Substitutions in a minibinder against a cupin domain protein

The target was a cupin domain-containing protein from Actinomycetota, and the sequence used may represent just one domain of it.

Target sequence: MSAYTSFFSAGARADLPAPYAEVWVVLSGAVRVGAENDAVTVRAGDFVHVPEQAPGVVEALEDTTMVCVSVPAH

The site lay mostly on beta strands, offering hydrophobic side chains to cover and backbone groups for hydrogen bonding. The binder was a 76-residue miniprotein.

Starting binder: EIYLYRPRSAKSEEGVISVDEAPTLLAKIASDERITKAEFSPEVDDEEGELKLTATVEEDGETREYEFYLERVENN

In silico complex, binder last:
């Protein structure tokens, strides 16, 4: 299944996804995602497209639940 | 380039789905044990700033297709 739910505690950080593009949907909370100069803030109800090879990090601004969908192949 | 999108419309074979329900529907697809297969296909149109997300889902031996049409949002 190419979809999963992720949980981040406030202040948690993770490196951006490795090999393929994803779409994220924040269900509650907020995350800041991307490189320092190009980061976007994604809040509940928002979708973000993270292309493969995108540099940067994801940082939870508060306790966050989100759904991640990934595209196999390509 | 990471872009923010918001749902503009959503639909299934059964009709129109409220855009406010799109995040909840995706969460159900990701966690519902009755769903045996879920495949997603994002199609990005960089010229128009649009994202089409198609989900093909198997639930109880039946296949359903959901389409989400999203538009890019410029962030300040």
């Amino acid at each position: 299944m190419s979809a999963y739910t992720s949980f981040f505690s406030a202040g948690a950080r993770a490196d951006l996804p490795a090999p393929y593009a994803e779409v994220w949907v924040v269900l509650s909370g907020a995350v800041r995602v991307g490189a320092e100069n190009d980061a976007v803030t994604v809040r509940a109800g928002d979708f973000v497209h993270v292309p493969e090879q995108a540099p940067g990090v994801v940082e939870a601004l508060e306790d966050t639940t989100m759904v991640c969908v990934s595209v196999p192949a390509h | 380039e990471i872009y923010l999108y918001r749902p503009r419309s959503a639909k299934s074979e059964e009709g129109v789905i409220s855009v406010d329900e799109a995040p909840t529907l995706l969460a159900k697809i990701a966690s519902d044990e009755r769903i045996t297969k879920a495949e997603f296909s994002p199609e990005v149109d960089d010229e128009e700033g649009e994202l089409k997300l198609t989900a093909t889902v198997e639930e109880d031996g039946e296949t359903r297709e959901y389409e989400f049409y999203l538009e890019r949002v410029e962030n300040n």

Initially, the binder's N-terminal segment ran alongside target Asp46 to His49, its helix lay against target Val25, Leu27 and Phe47, and its third strand reached target Val69 and Val71. Each mutant was made from, and compared with, the best design so far, called the template. Substitutions always refer to the binder, and target residues are labelled as such. All structures and effects came from computation, not from experiment.

1. Ala27Leu, Glu39Ser and Val73Ile together left the ranking about the same, so the starting design remained the template. In the helix, leucine kept alanine's contact with target Leu27 and extended to target Val67, while Ser39 and Ile73 only grazed the target. The added hydrophobic contact brought no net benefit in this combination.

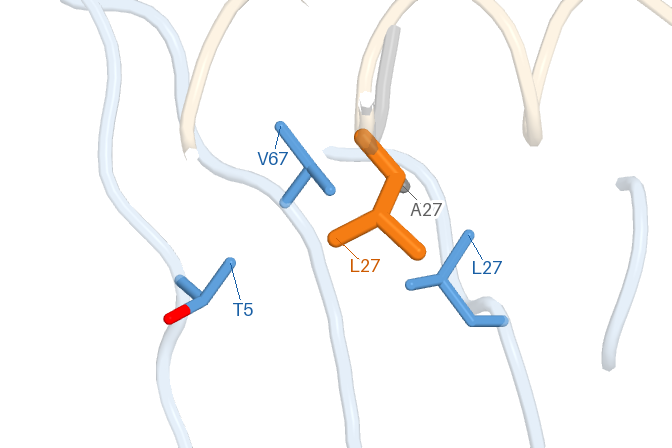
Ala27Leu beside target Thr5, Leu27 and Val67, with the old side chain gray, the new one orange and target residues blue. These views use one predicted model apiece and draw its polar contacts as dashes; only those that persist from model to model count as bonds in the text.

2. Tyr5Met, in the first strand, gave a predicted loss. Methionine preserved both the backbone hydrogen bond to target Phe47 and the packing against target Phe47 and His49. Since the partners were unchanged, a flat, rigid ring may simply have suited these aromatic neighbours better than a flexible chain.

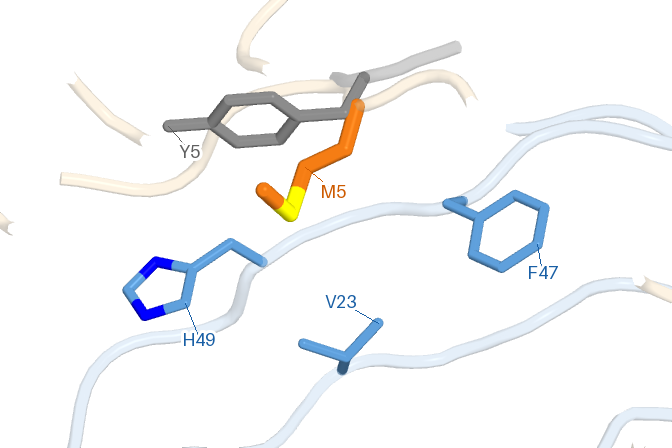
Tyr5Met with target Val23, Phe47 and His49.

3. The mutant carrying Tyr5Ile, Leu26Met, Ala30Trp and Asn75Leu ranked far worse. Ile5 kept the backbone hydrogen bond but exchanged target His49 for Val23, and bulky Trp30 met target Val67 and Val69 instead of Ala3 and Tyr4. Binder Arg6 lost its salt bridge to target Asp46, suggesting a wider shift that could not be assigned to one substitution.

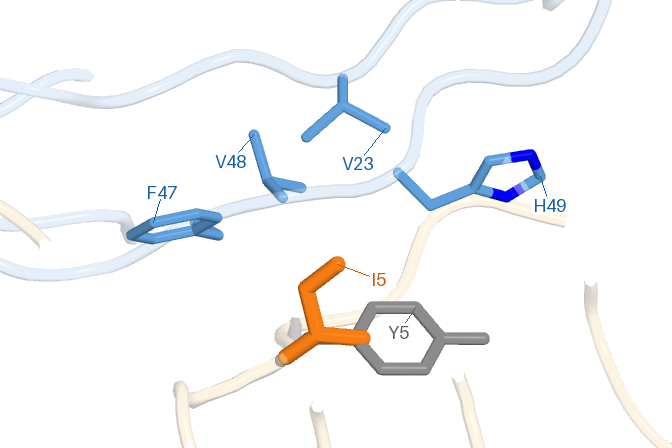
Tyr5Ile with target Val23, Phe47, Val48 and His49.

4. Tyr3His made no appreciable difference and was not kept. Both residues at this loop position formed a backbone hydrogen bond with target His49, an interaction that does not directly involve the side chain.

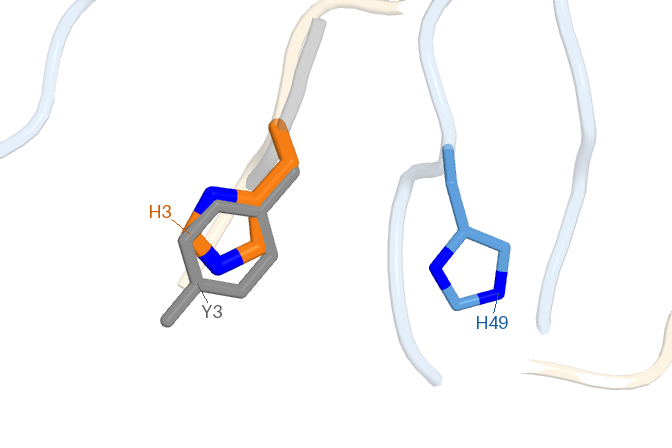
Tyr3His next to target His49.

5. Combining Glu1Leu, Ile2Met, Ile29Asn and Ala38Leu produced a large predicted loss. Leu1 removed a negative charge near target Asp38, Met2 added target Gly34, and Leu38 reached target Met1, Val23 and Val69. However, binder Pro23 lost target Val25, and binder Ala30 lost target Ala3 and Tyr4. Asn29 made no lasting contact, but replacing a hydrophobic helix residue may have unsettled the fold.

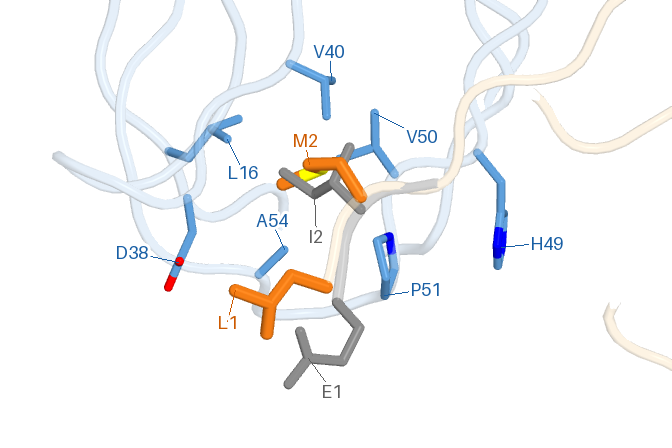
Ile2Met and Glu1Leu among target residues including Asp38, Val50, Pro51 and Ala54.

6. Ala27Leu, Ala38Lys and Phe68Ile yielded a better predicted binder, which became the template. Binder Leu27 again spanned target Leu27 and Val67. Loop residue 38, previously in only glancing contact, formed a backbone hydrogen bond to target Ser2, while position 68 stayed off the interface. Ala27Leu had also appeared in the neutral first mutant, so it could not be credited alone.

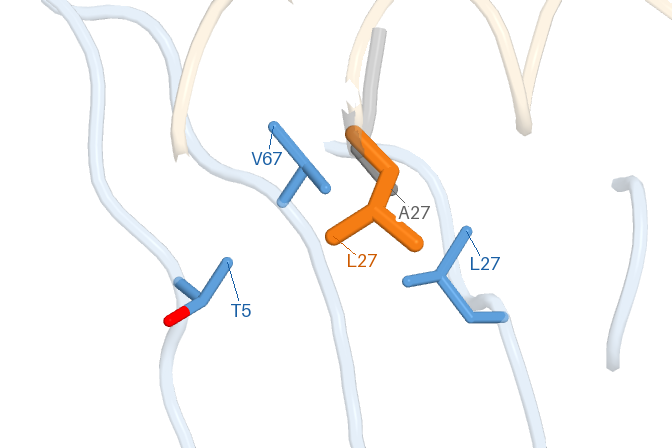
Ala27Leu with target Thr5, Leu27 and Val67.

7. Leu4Ala was predicted to stabilize the complex and was carried forward. Leucine in this loop had rested on target Val40 and Val42, which alanine merely brushed. Elsewhere, binder Leu53 gained target Val23 and binder Ile68 gained target Phe47, so the smaller side chain perhaps let the binder's sheet settle closer.

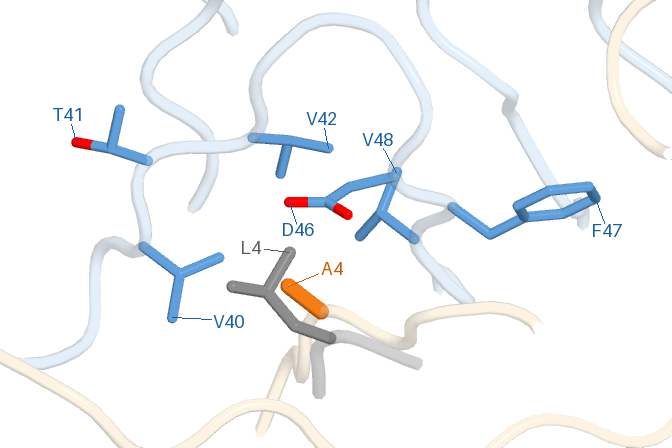
Leu4Ala near target residues including Val40, Val42 and Phe47.

8. With Glu1Ala, Ala4Gln, Leu26Phe and Leu27Val, the design ranked worse. Ala1 remained peripheral, Gln4 hydrogen-bonded to target Asp46, and Val27 kept leucine's partners. Phe26 spread onto target Val23, Val67 and Val69, but binder Ala30 left target Ala3 and Tyr4, and the bond from Lys38 to target Ser2 disappeared. Extra bulk may have displaced the binder.

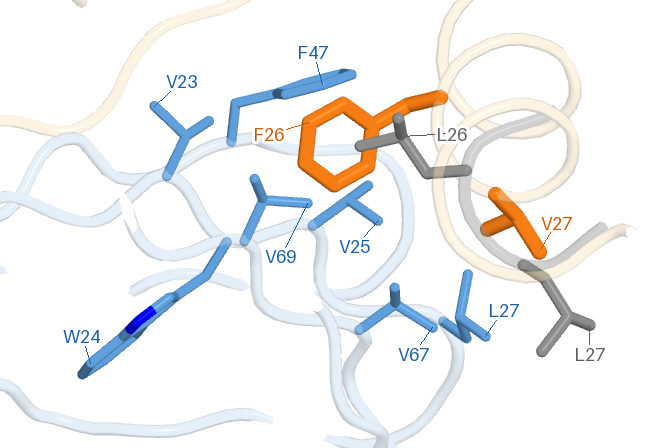
Leu26Phe and Leu27Val facing target residues including Val25, Leu27, Phe47 and Val67.

9. Phe40Leu, in the third strand, made a poorer predicted binder. The ring had covered target Ser2, Ala3 and Val69; leucine retained target Val69 but otherwise turned to target Met1, Val23 and Val71. Binder Tyr3 also lost its backbone bond to target His49, suggesting that phenylalanine helped position distant parts of the interface.

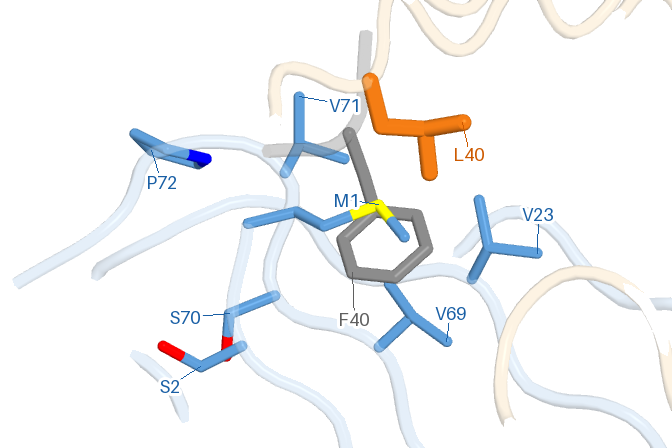
Phe40Leu among target residues including Met1, Val23, Val69 and Val71.

10. Leu26Lys, Phe40Met and Leu53Tyr caused a large predicted loss. The binder could not be placed reliably, so the new contacts were unknown. Leu26 had lain against target Val25 and Phe47, where burying a charge would probably be costly, although the other substitutions also altered residues that had covered target Val69 and Val23.

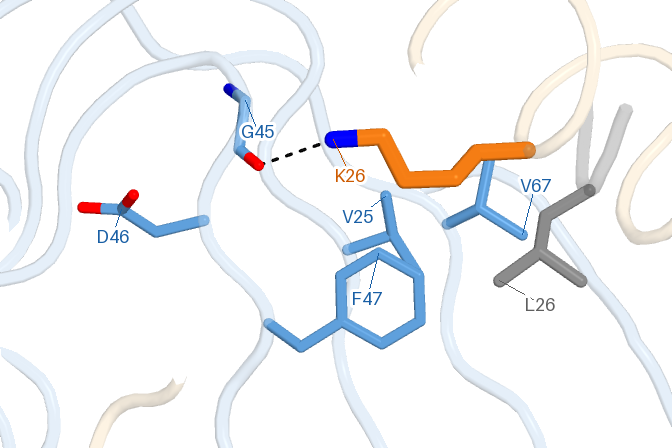
Leu26Lys with target residues including Val25, Phe47 and Val67.

11. A mutant with Tyr3Leu, Leu26Arg and Leu70Phe ranked far worse, and its modelled position was likewise uncertain. A charge facing hydrophobic target Val25 and Phe47 was again a plausible cause. It was not isolated, since Tyr3 had bonded to target His49 and Leu70 had also touched target Phe47.

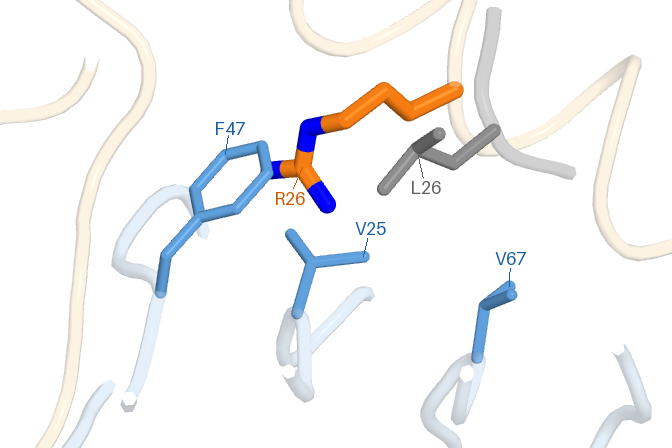
Leu26Arg laid onto the earlier design's pose, with target Val25, Phe47 and Val67.

12. Glu1Lys, Tyr5Trp and Phe40Val were together predicted to destabilize the complex. Lys1 hardly reached target Asp38 despite its complementary charge. Trp5 kept its backbone bond but moved from target His49 to Phe47 and Val48, while Val40 traded target Ser2, Ala3 and Val69 for Met1 and Val71. As with Phe40Leu, Tyr3 lost its bond to target His49, possibly for the same reason.

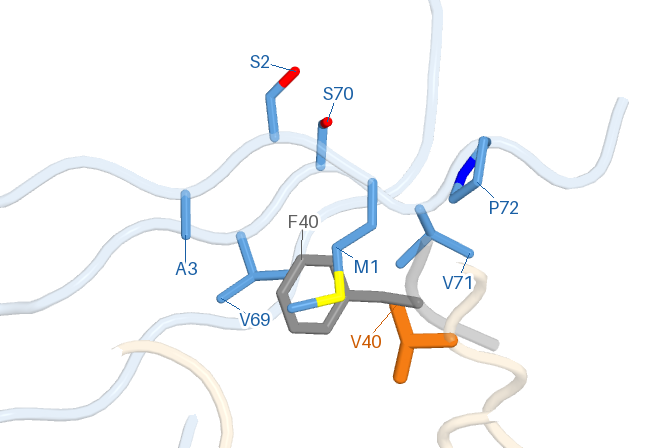
Phe40Val near target residues including Met1, Ala3, Val69 and Val71.

13. Glu1Ser, Pro7Ala, Val19Pro and Tyr69Thr brought a predicted gain, and all entered the template. Ala7 had less contact with target Phe47 than proline had, and positions 19 and 69 stayed away from the target. Ser1 removed a negative charge from the neighbourhood of target Asp38, which may have helped, but the contacts offered no firm explanation.

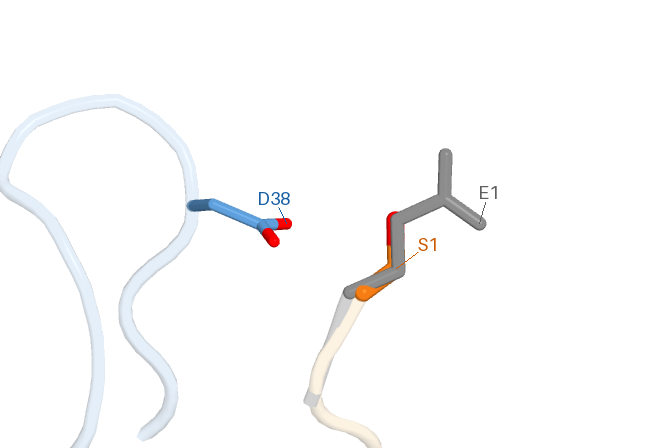
Glu1Ser beside target Asp38.

14. Leu26Phe alone ranked worse. The ring kept target Val25 and Phe47 and added target Val23, Val67 and Val69, yet binder Ala30 lost target Ala3, and binder Tyr3 and Tyr5 lost their contacts with target His49. An oversized helix residue seemed to gain local packing at the expense of the overall fit.

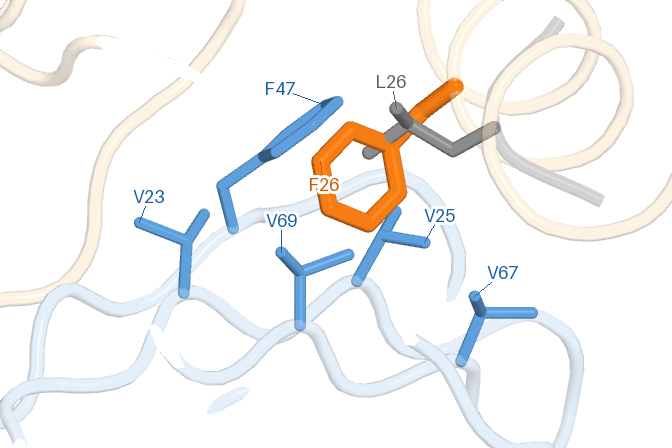
Leu26Phe against target Val23, Val25, Phe47, Val67 and Val69.

15. Tyr3His, Pro42Ala and Leu51Met ranked better as a set and formed the new template. In the fourth strand, Met51 settled against target Val23 and His49, which leucine had only skimmed. Ala42 retained target Val71, while His3 gave up the backbone bond to target His49. Methionine's longer reach was a plausible source of the gain, though it was not tested alone.

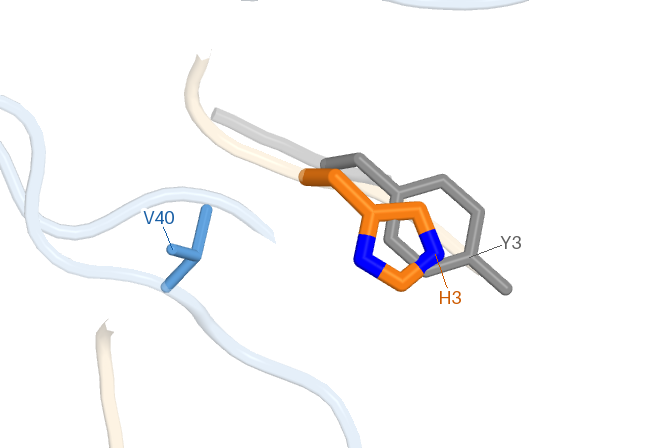
Tyr3His near target Val40.

16. Leu27His was essentially neutral, leaving the template unchanged. Histidine contacted target Leu27 and Val67 just as leucine had, suggesting that this helix position was exposed enough to tolerate a polar ring.

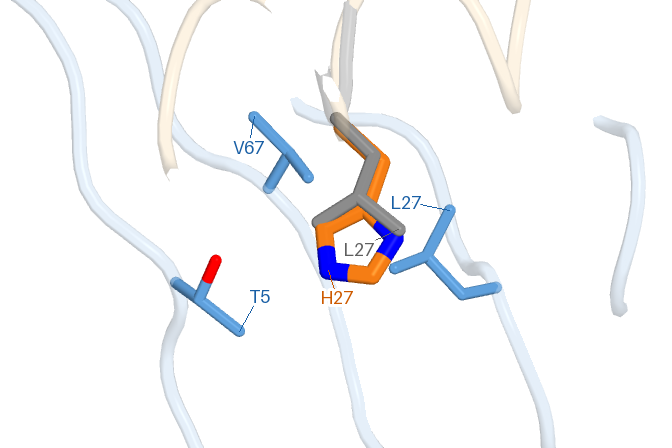
Leu27His with target Thr5, Leu27 and Val67.

17. Leu70Lys, in the fifth strand, resulted in a predicted loss. Lysine still lay against target Phe47, but binder Pro23 lost its contact with that ring. Bringing a charged group near this hydrophobic patch probably carried a desolvation cost.

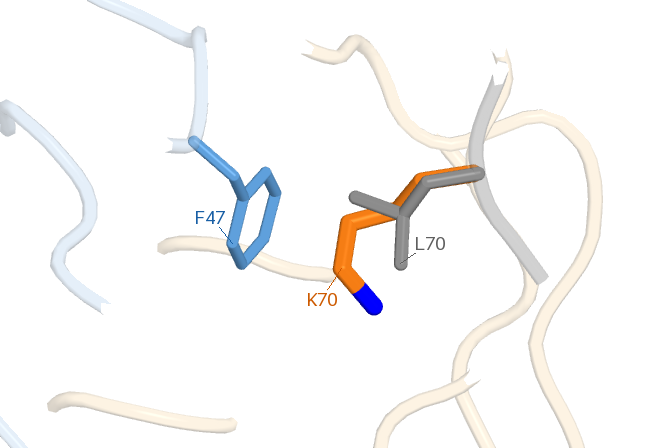
Leu70Lys beside target Phe47.

18. Leu26Phe, Phe40His and Asn75Gly gave a poorer predicted binder. Phe26, already unfavorable alone, again spread across the target's valines. His40 gained a backbone bond with target Ala73 but lost target Ala3, and Gly75 gave up asparagine's packing on target Val40 and its hydrogen bond to the backbone of target Thr41. Any of these could have contributed.

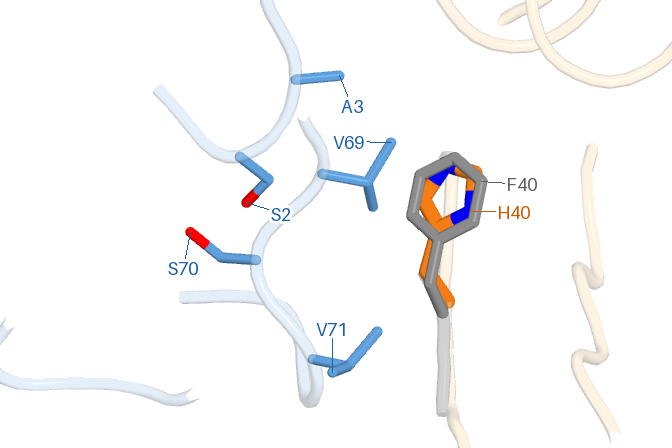
Phe40His among target residues including Ala3, Val69 and Val71.

19. Ser18Pro had no clear effect on the ranking and was not adopted. Neither residue at this loop position made a persistent contact with the target.

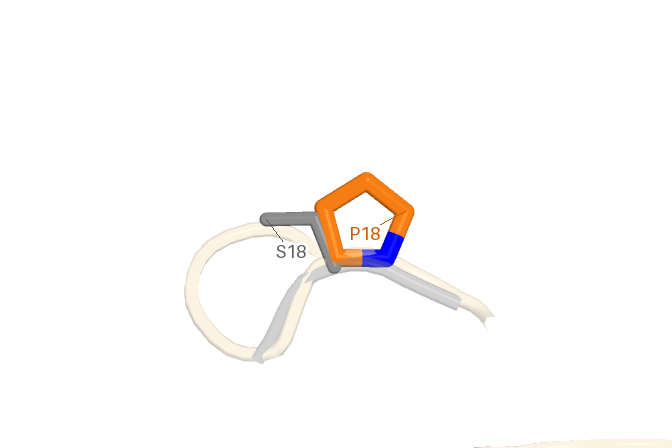
Ser18Pro, with no target residue close enough to be drawn.

The best design overall was mutant 15, which ranked far better than the start and had a confidently predicted interface. It carried Glu1Ser, Tyr3His, Leu4Ala, Pro7Ala, Val19Pro, Ala27Leu, Ala38Lys, Pro42Ala, Leu51Met, Phe68Ile and Tyr69Thr.

Final binder: SIHAYRARSAKSEEGVISPDEAPTLLLKIASDERITKKEFSAEVDDEEGEMKLTATVEEDGETREYEITLERVENN

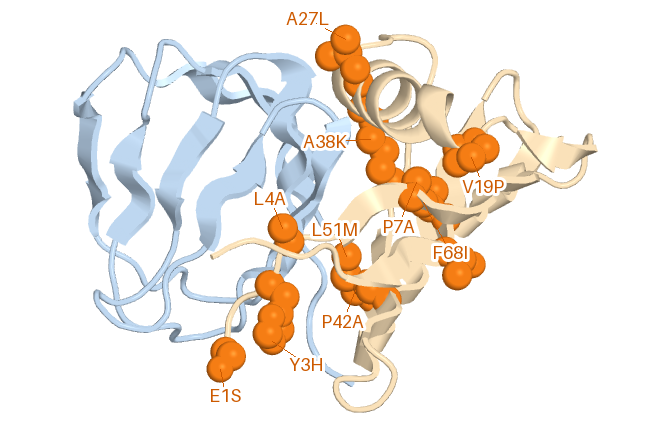
The final complex, with the target pale blue, the binder pale orange and side chains that differ from the start as orange spheres.

The predictions favored a binder that covered target Val23, Val25, Phe47 and Val69 with hydrophobic side chains of fitting size. That meant leucine at binder positions 26 and 70 and phenylalanine at 40, accompanied by Pro23, Met51 and Leu53. They also favored a small residue at 4 and tyrosine at 5, whose backbone paired with target Phe47, while position 27 accepted leucine or histidine. Polar contacts bordered this core in the final model: binder Arg6 with target Asp46, binder Ser1 with target Asp38, and binder Asn75 and Asn76 with target Thr41.

Single substitutions argued against phenylalanine at 26, leucine at 40, methionine at 5 and lysine at 70. Combined mutants suggested, less directly, avoiding a positive charge at 26 and bulk at 30. Above all, the predictions tended to disfavor side chains that won new contacts locally while the helix lost its seat on the target.